The target is 2-amino-4-hydroxy-6-hydroxymethyldihydropteridine pyrophosphokinase from Bacteroidales.

Target sequence: MNTHHYILLLGSNFLAHKHLSIAIELLQQEFGIHRTSHEMETKAIDMPNDYPFVNKAVCIQTRLEPTELIQKIKEMEKQLGRSDEKTLQGIIPIDIDVILCDKKVLHSDYETKNYVKKLVEEVSV

Starting binder sequence: DDDEIRALIEQLRGFARRFNDSDIRNLAHIAEDFVDNGGDVDLADAYFEDAEEAKAEISEDFPDDPDFLAVLNRLFDLLRERRERRRR

Backbone model:
């Protein structure tokens, strides 16, 4: 069984200080965090009712394969209050995306979004 | 009164800039969406409930800033009053 290095991108537009902090605590407890990036606020100027996100990248290690990790992450997002009702309002307590697995790109935002590339590269290597 | 509510929302944005705090800024956005979306009662109520949740958490983060807490508390008194009027 192989240990994988994952780079995750965390984001929140609702009580971001609280939700990012709790998400990082959960990830530290479950997997251990090797590196974290600085926090970066992003705005989408083309979306109605958009709330700016605060984003942060983390690097973790786990034997979980990508599909298994994604399931664990979905459980964490629900635990932190993600719901269909809040999503309909444009409110995201926490969003955790798997961006890289052992340097393989799993999420297209790494290639298309400058802020994602910047934050992910802060925690690479 | 919408004029007072919007003035308080702008004061809240001023505190968000002064504290460099994205959670205060997003609270101002949610409060504004509550005011602006009065035609959809269920959506407005959802915004209000989320704004109240955020207000409670943010108030705990700034226990020693009476000017900020005064603006926040006055704004939410007016928002609750508007919600109650709408439901009558």
């Amino acid at each position: 069984m192989n240990t994988h290095h994952y780079i995750l991108l965390l984001g929140s537009n609702f009580l971001a200080h609280k939700h990012l902090s709790i998400a990082i605590e959960l990830l530290q407890q479950e997997f251990g965090i090797h590196r974290t990036s600085h926090e970066m606020e992003t705005k989408a100027i083309d979306m109605p009712n958009d709330y700016p996100f605060v984003n942060k990248a983390v690097c973790i290690q786990t034997r979980l394969e990508p599909t298994e990790l994604i399931q664990k992450i979905k459980e964490m997002e629900k635990q932190l209050g993600r719901s269909d009702e809040k999503t309909l309002q444009g409110i995201i307590p926490i969003d955790i995306d798997v961006i890289l697995c052992d340097k393989k790109v799993l999420h297209s935002d790494y290639e298309t979004k400058n802020y994602v590339k910047k934050l992910v590269e802060e925690v690479s290597v | 009164d919408d004029d007072e509510i919007r003035a308080l929302i702008e004061q809240l944005r001023g505190f968000a800039r002064r504290f460099n705090d994205s959670d205060i800024r997003n609270l101002a956005h949610i409060a504004e969406d509550f005011v602006d979306n009065g035609g959809d009662v269920d959506l407005a109520d959802a915004y209000f409930e989320d704004a109240e949740e955020a207000k409670a958490e943010i108030s705990e983060d700034f226990p020693d800033d009476p000017d900020f807490l005064a603006v926040l508390n006055r704004l939410f008194d007016l928002l609750r009053e508007r919600r109650e009027r709408r439901r009558r």

Every structure and every effect on binding described here is a computed estimate, and none has been measured.

## Design 1: Ala54 to Gly

With Ala54 to Gly, the predicted interface is far worse than that of the running best, at this point the starting binder. Ala54, in the binder's third helix, rests against the target's loop residues Phe14 and Leu15. With Gly, the binder can no longer be placed reliably on the target. Losing the methyl group probably removes a hydrophobic contact and loosens the helix. Ala54 stays.

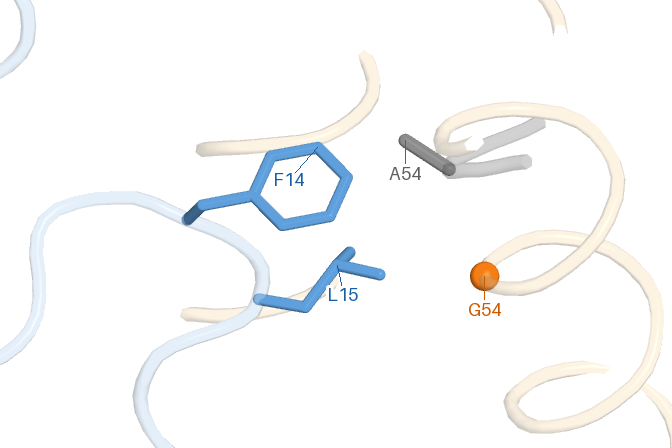
Binder Ala54 to Gly beside target Phe14 and Leu15, with the old side chain in gray, the new in orange and target residues in blue. Dashes in these pictures mark polar contacts in a single prediction; the description keeps to bonds found in a majority of the models.

## Design 2: Arg25 to Lys

With Arg25 to Lys, the binder is predicted to rank above the running best. Arg25, in the second helix, forms a salt bridge with Glu41 on a target strand. Lys keeps that bridge and also lies against target Pro52. Nearby, binder Ser22 gains a hydrogen bond to Glu41, and binder Asn26 now leans on Pro52. The slimmer side chain may let this part of the helix settle more closely while supplying the same charge. Lys25 is carried forward.

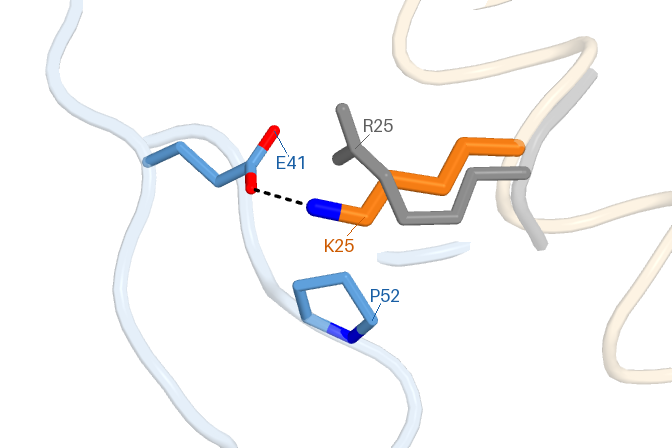
Binder Arg25 to Lys, with target Glu41 and Pro52.

## Design 3: Leu43 to Ala

Leu43 to Ala should lower the computed affinity for the target. Neither side chain at this third-helix position makes lasting contact with the target, yet binder Asp50 loses its contact with target Phe14. The effect seems indirect: Leu may help hold the helix in position. Leu43 is retained.

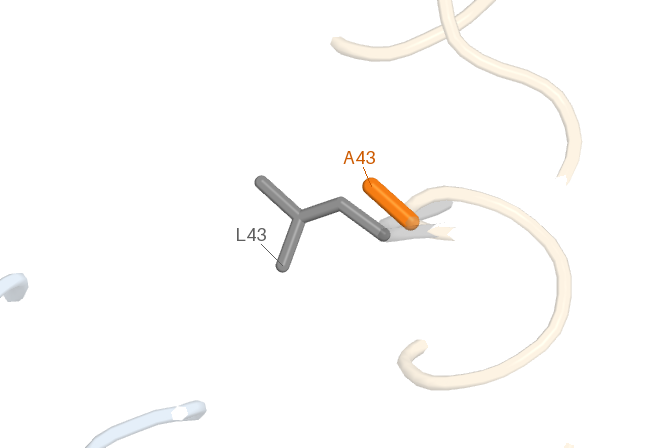
Binder Leu43 to Ala, with no target residue near enough to draw.

## Design 4: His29 to Asn

The modelled interface with His29 to Asn is far better than that of the running best. Both residues sit against target Tyr51 from the second helix, and no contact is gained or lost, so the contacts do not explain the improvement. A compact amide may simply fit beside the tyrosine more easily than an imidazole ring does. Asn29 joins Lys25 in the running best.

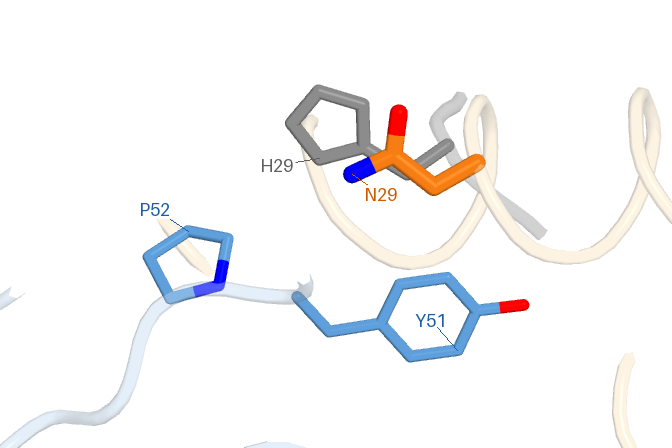
Binder His29 to Asn, with target Tyr51 and Pro52.

## Design 5: Ala46 to Ile

Ala46 to Ile is expected to put the binder below the running best. Ala46, in the third helix, touches target Gln89 and hydrogen-bonds to it through its own backbone. Ile still touches Gln89, but that bond disappears, as does the one from binder Tyr47 to the Gln89 backbone. The branched side chain probably holds the helix too far away for these bonds to form. Ala46 stays.

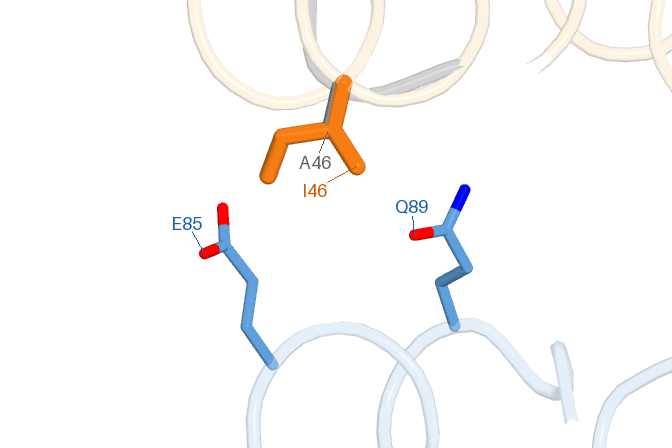
Binder Ala46 to Ile, with target Glu85 and Gln89.

## Design 6: Tyr47 to Phe

Tyr47 to Phe should leave the predicted affinity about where it is. Tyr47, in the third helix, lies against target Gln89 and hydrogen-bonds to its backbone. Phe lacks the hydroxyl and only grazes target Tyr51 and Gln89. The bond therefore appears dispensable here, a reminder that a visible hydrogen bond need not contribute much. The running best keeps Tyr47.

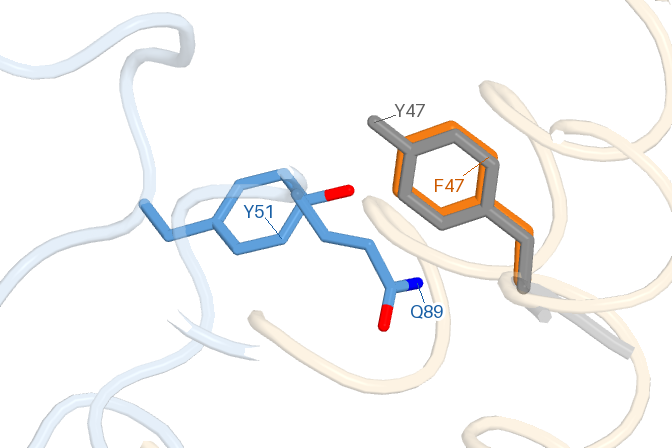
Binder Tyr47 to Phe, with target Tyr51 and Gln89.

## Design 7: Lys25 to Pro

Lys25 to Pro gives a predicted interface far worse than that of the running best. Pro forms neither the salt bridge to target Glu41 nor the contact with target Pro52. The loss spreads along the second helix: Ser22 lets go of target Glu41, Asp23 of target Ala16, and Asn26 trades its bond to the Pro52 backbone for contacts with target Phe14 and Leu15. Proline has no charge and no backbone amide hydrogen, so it may both remove an anchor and distort the helix. Lys25 stays.

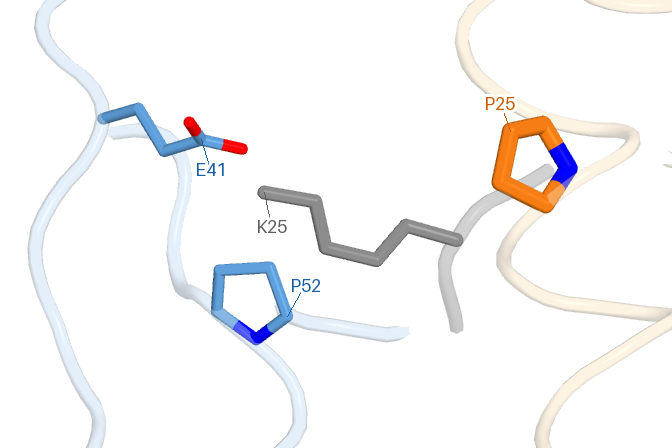
Binder Lys25 to Pro, with target Glu41 and Pro52.

## Design 8: Lys25 to Phe and Tyr47 to His

With Lys25 to Phe and Tyr47 to His, the binder is predicted to rank below the running best. Phe25 still covers target Pro52 but cannot pair with target Glu41, and binder Ser22 loses its bond to Glu41 too. His47 only skims target Asn49, Tyr51 and Gln89, and the hydrogen bonds from binder positions 46, 47 and 50 to Gln89 all vanish. Polar contacts are lost on both helices, so neither substitution can be singled out. Neither is kept.

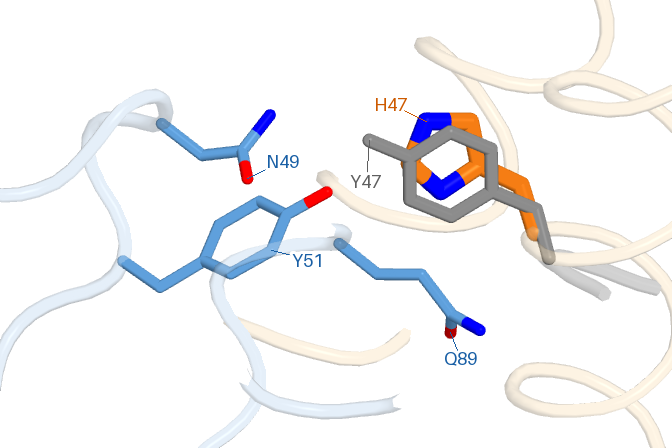
Binder Tyr47 to His, with target Asn49, Tyr51 and Gln89.

## Design 9: Glu57 to Arg

In the model, Glu57 to Arg should sharply lower affinity. Glu57, in the third helix, touches target Leu15 and forms a salt bridge with target Lys18. Arg keeps the Leu15 contact and hydrogen-bonds to target His19, but it sets a positive charge against Lys18, which now pairs with binder Asp61. On the second helix, Ser22 and Lys25 both lose target Glu41, and Asp23 no longer rests on target Ala16. The charge reversal seems to unsettle more than the new contacts repair. Glu57 is retained.

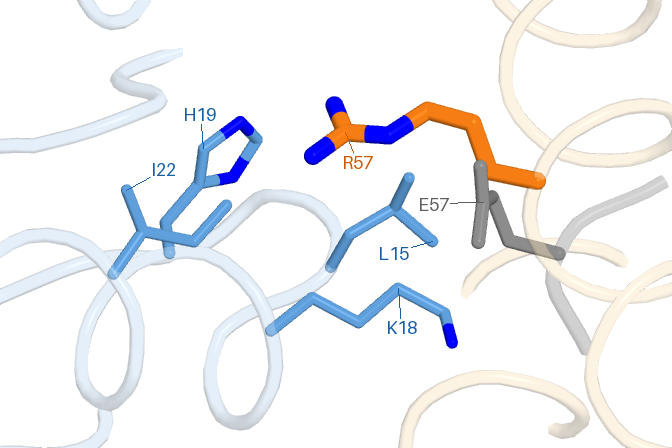
Binder Glu57 to Arg, with target Leu15, Lys18, His19 and Ile22.

## Design 10: Ser22 to Asn and Asp23 to Met

With Ser22 to Asn and Asp23 to Met, the computed interface is far worse than that of the running best. Early in the second helix, Ser22 hydrogen-bonds to target Glu41, while Asp23 bonds to the backbone of target Leu15, Ala16 and His17. After the substitutions, no dependable bound arrangement emerges. A carboxylate suits the exposed backbone amides at the start of a helix, and Met cannot replace it in that role. This is a plausible cause, though Asn22 may contribute. Both substitutions are dropped.

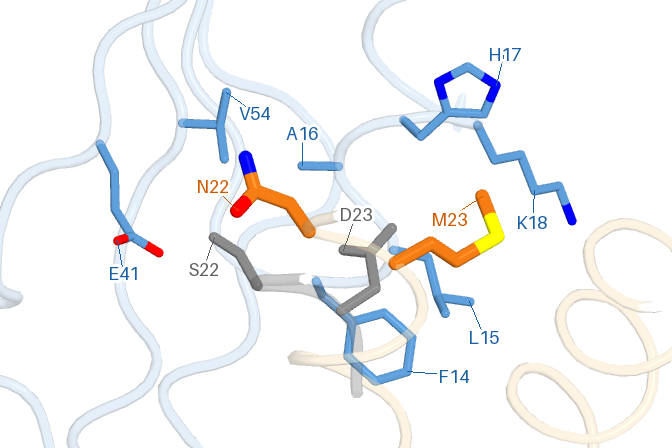
Binder Ser22 to Asn and Asp23 to Met, with target residues including Leu15, Ala16, His17 and Glu41.

## Design 11: Asn29 to Trp

Asn29 to Trp is expected to place the binder below the running best. Trp keeps the contact with target Tyr51 and also reaches target Asp50, so touching more of the target does not help here. Both ring side chains, His and Trp, fare worse than Asn, which suggests that this spot suits a compact polar group. Asn29 stays.

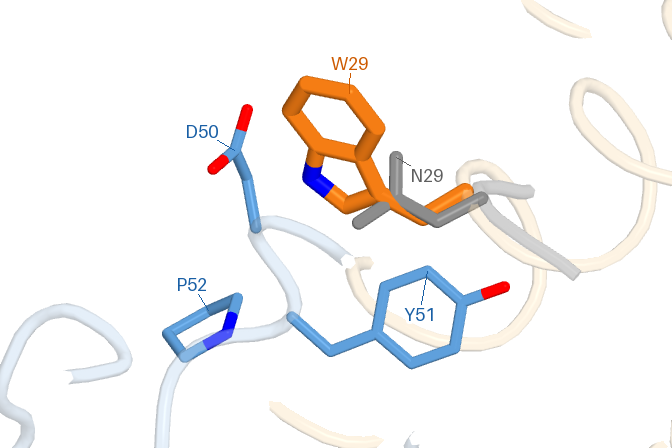
Binder Asn29 to Trp, with target Asp50, Tyr51 and Pro52.

## Design 12: Ile30 to Leu and Tyr47 to Glu

Together, Ile30 to Leu and Tyr47 to Glu should reduce predicted affinity. From the second helix, Ile30 meets a hydrophobic cluster of target Phe14, Tyr51 and Ile91, whereas the differently branched Leu reaches only Tyr51. Glu47 has no lasting hold on the target, and binder Ala46 loses its backbone bond to target Gln89. Poorer hydrophobic fit, loosening around Gln89, or both could be responsible. Neither substitution is carried forward.

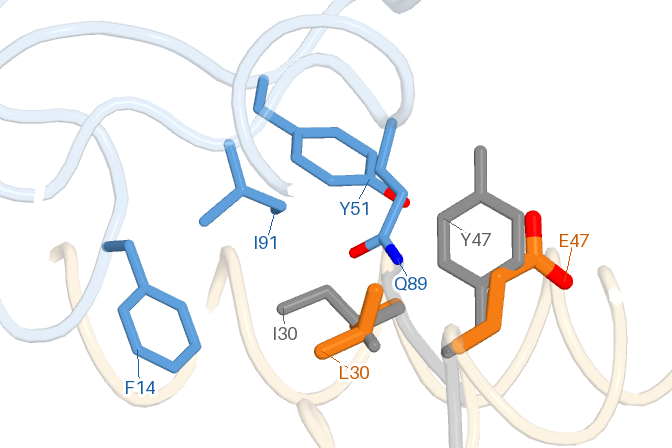
Binder Ile30 to Leu and Tyr47 to Glu, with target Phe14, Tyr51, Gln89 and Ile91.

## Design 13: Ser22 to Val and Asp50 to Ser

With Ser22 to Val and Asp50 to Ser, the predicted interface is better than that of the running best. Val22 exchanges the hydrogen bond to target Glu41 for close contact with target Glu41, Pro52 and Val54. In the third helix, Ser50 still touches target Phe14 and bonds to target Gln89, but gives up the contact with target Ile91 and the salt bridge to target Lys86. Binder Ala46 also loses its backbone bond to Gln89.

Val may cover a partly nonpolar patch, and Ser may avoid the cost of burying a charge beside Phe14. Since they arrive together, the credit cannot be divided. Both enter the running best.

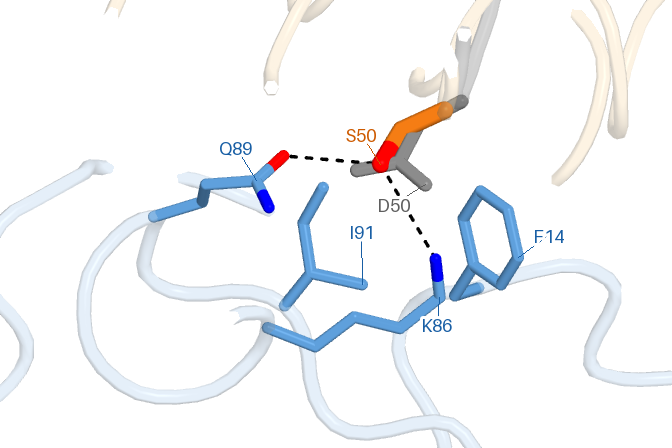
Binder Asp50 to Ser, with target Phe14, Lys86, Gln89 and Ile91.

## Design 14: Ala54 to Gly

Made on the present running best, Ala54 to Gly is predicted to rank about level with it. Gly only brushes target Phe14 and Leu15, against which Ala sits firmly. The same substitution costs the starting binder a great deal in design 1, so the substitutions adopted since may have made the interface less dependent on this methyl group. The effect of a substitution depends on the sequence around it. Ala54 is retained.

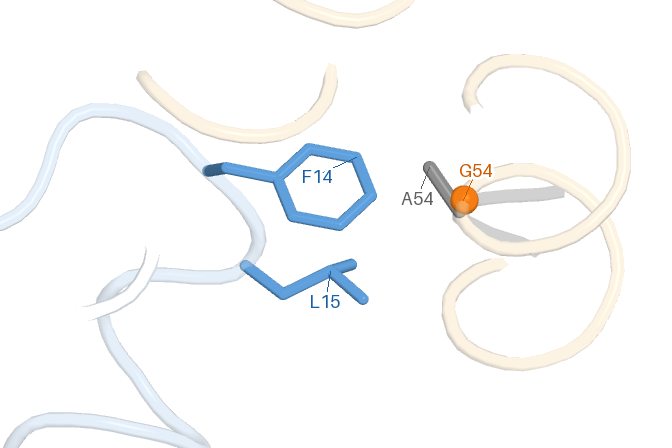
Binder Ala54 to Gly, with target Phe14 and Leu15.

## Design 15: Val22 to Pro and Asn26 to Ser

Val22 to Pro with Asn26 to Ser should greatly lower modelled affinity. Pro22 leaves target Glu41, Pro52 and Val54 and meets target His17 instead. Asn26 bridges two target loops by bonding to the backbones of Asn13 and Pro52, but the shorter Ser makes only glancing contact with target Asn13, Phe14 and Leu15. Binder Asp23 also slips off target Ala16, and binder Glu49 comes close to the like-charged target Glu85. Either substitution could be unseating the second helix, and neither is kept.

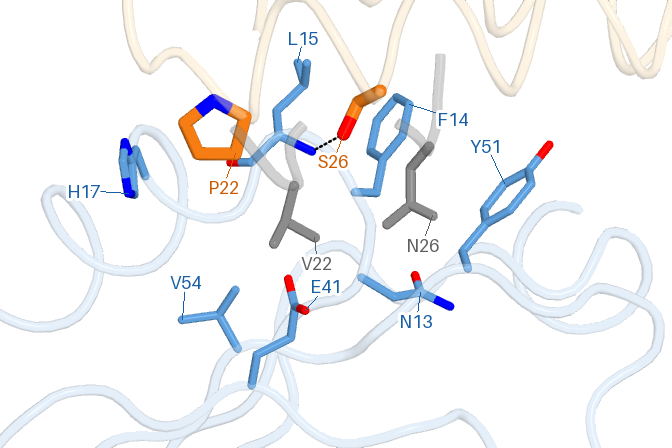
Binder Val22 to Pro and Asn26 to Ser, with target residues including Asn13, Phe14, Leu15, His17 and Glu41.

## Design 16: Ile30 to Met and Ala54 to Glu

The computed interface with Ile30 to Met and Ala54 to Glu is worse than that of the running best. Met30 still meets target Phe14, Tyr51 and Ile91, and Glu54 still meets target Phe14 and Leu15. The only loss is between binder Ile58 and target Leu15. A larger, charged residue at position 54 may sit poorly on this hydrophobic surface, but the more flexible Met could also be a cost. Ile30 and Ala54 stay.

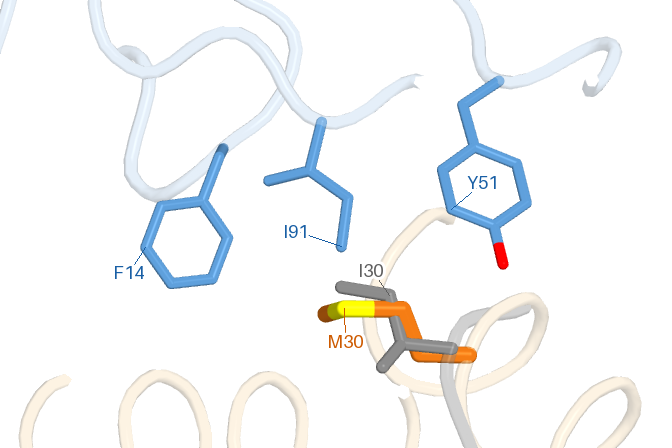
Binder Ile30 to Met, with target Phe14, Tyr51 and Ile91.

## Design 17: Ile9 to Ala

With Ile9 to Ala, the binder is expected to rank alongside the running best. Neither residue engages the target from this position in the first helix, and the interface contacts are unchanged. The fold apparently tolerates the smaller side chain. The running best keeps Ile9.

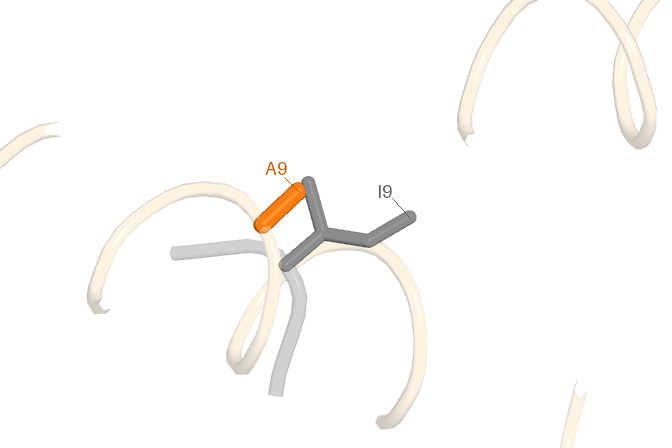
Binder Ile9 to Ala, with no target residue close enough to show.

## Design 18: Phe76 to Gly

Phe76 to Gly should cause a large fall in predicted affinity. Position 76, in the fourth helix, has no sustained target contact with either residue, yet the binder shifts on the target. Binder Ile30 leaves target Ile91, and binder Ala46 and Tyr47 lose contacts with target Gln89. Binder Ala46 and Glu49 now meet target Phe14, and binder Ser50 meets target Leu15. The Phe ring probably supports the core that keeps the binding helices aligned. Phe76 stays.

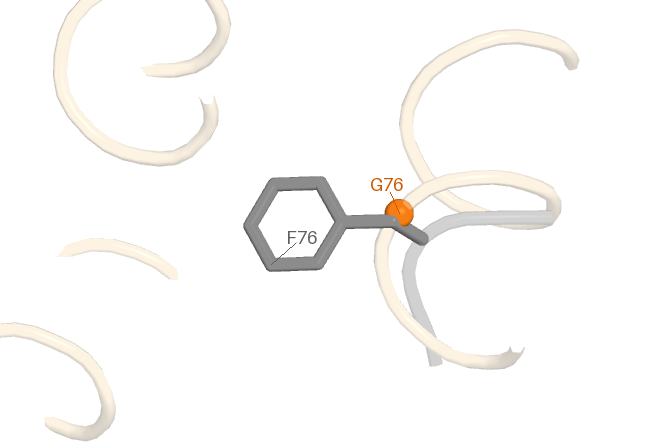
Binder Phe76 to Gly, with no target residue within drawing range.

## Design 19: Ile24 to Val

Ile24 to Val leaves the predicted interface about equal to that of the running best. Although it lies between the binder's Asp23 and Lys25 in the second helix, position 24 does not engage the target with either side chain. Val preserves the branched, hydrophobic character, which is probably enough here. Ile24 is retained.

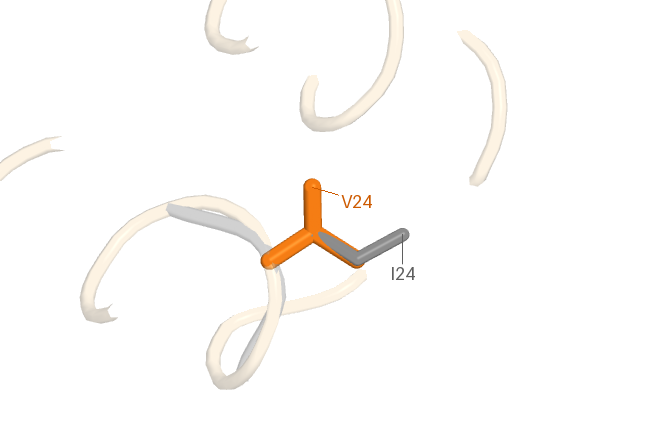
Binder Ile24 to Val, with no target residue near enough to appear.

## What the predictions favor

The best design overall is design 13, which carries Ser22 to Val, Arg25 to Lys, His29 to Asn and Asp50 to Ser. It is predicted to bind far better than the starting binder, with a confidently modelled interface.

Final binder sequence: DDDEIRALIEQLRGFARRFNDVDIKNLANIAEDFVDNGGDVDLADAYFESAEEAKAEISEDFPDDPDFLAVLNRLFDLLRERRERRRR

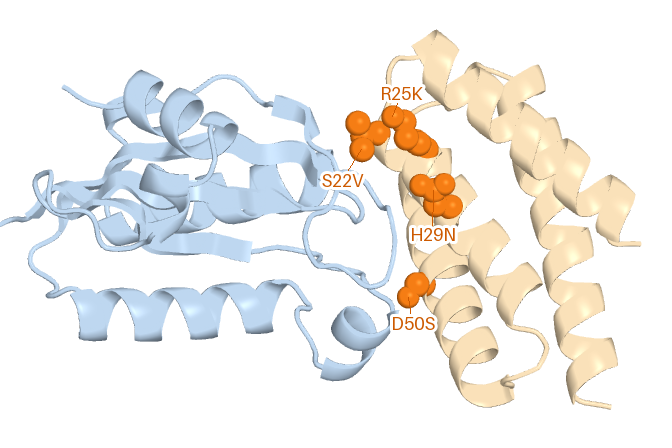
The final complex, with the target in pale blue, the binder in pale orange and the side chains that differ from the start as orange spheres.

On the binder's second helix, the predictions favor Lys25 opposite target Glu41 and a compact Asn29 beside target Tyr51. They also favor keeping Asp23 and Asn26, which grip the target's backbone, and Ile30 against target Phe14, Tyr51 and Ile91, although these three are changed only in pairs. Val22, against target Pro52 and Val54, is favored together with a small, neutral Ser50 beside target Phe14.

On the third helix, the predictions favor a small Ala46 at target Gln89, a small uncharged residue at position 54 against target Phe14 and Leu15, and an acidic Glu57 facing target Lys18. Position 47 accepts Tyr or Phe. Binder Asp33 on target Tyr51, Glu53 on target Lys86 and Ile58 on target Leu15 complete the interface but remain untested.

The predictions argue against proline at position 25, rings at 29, extra bulk at 46 and a positive charge at 57. They also argue against trimming Leu43 or Phe76, which seem to support the interface without being part of it.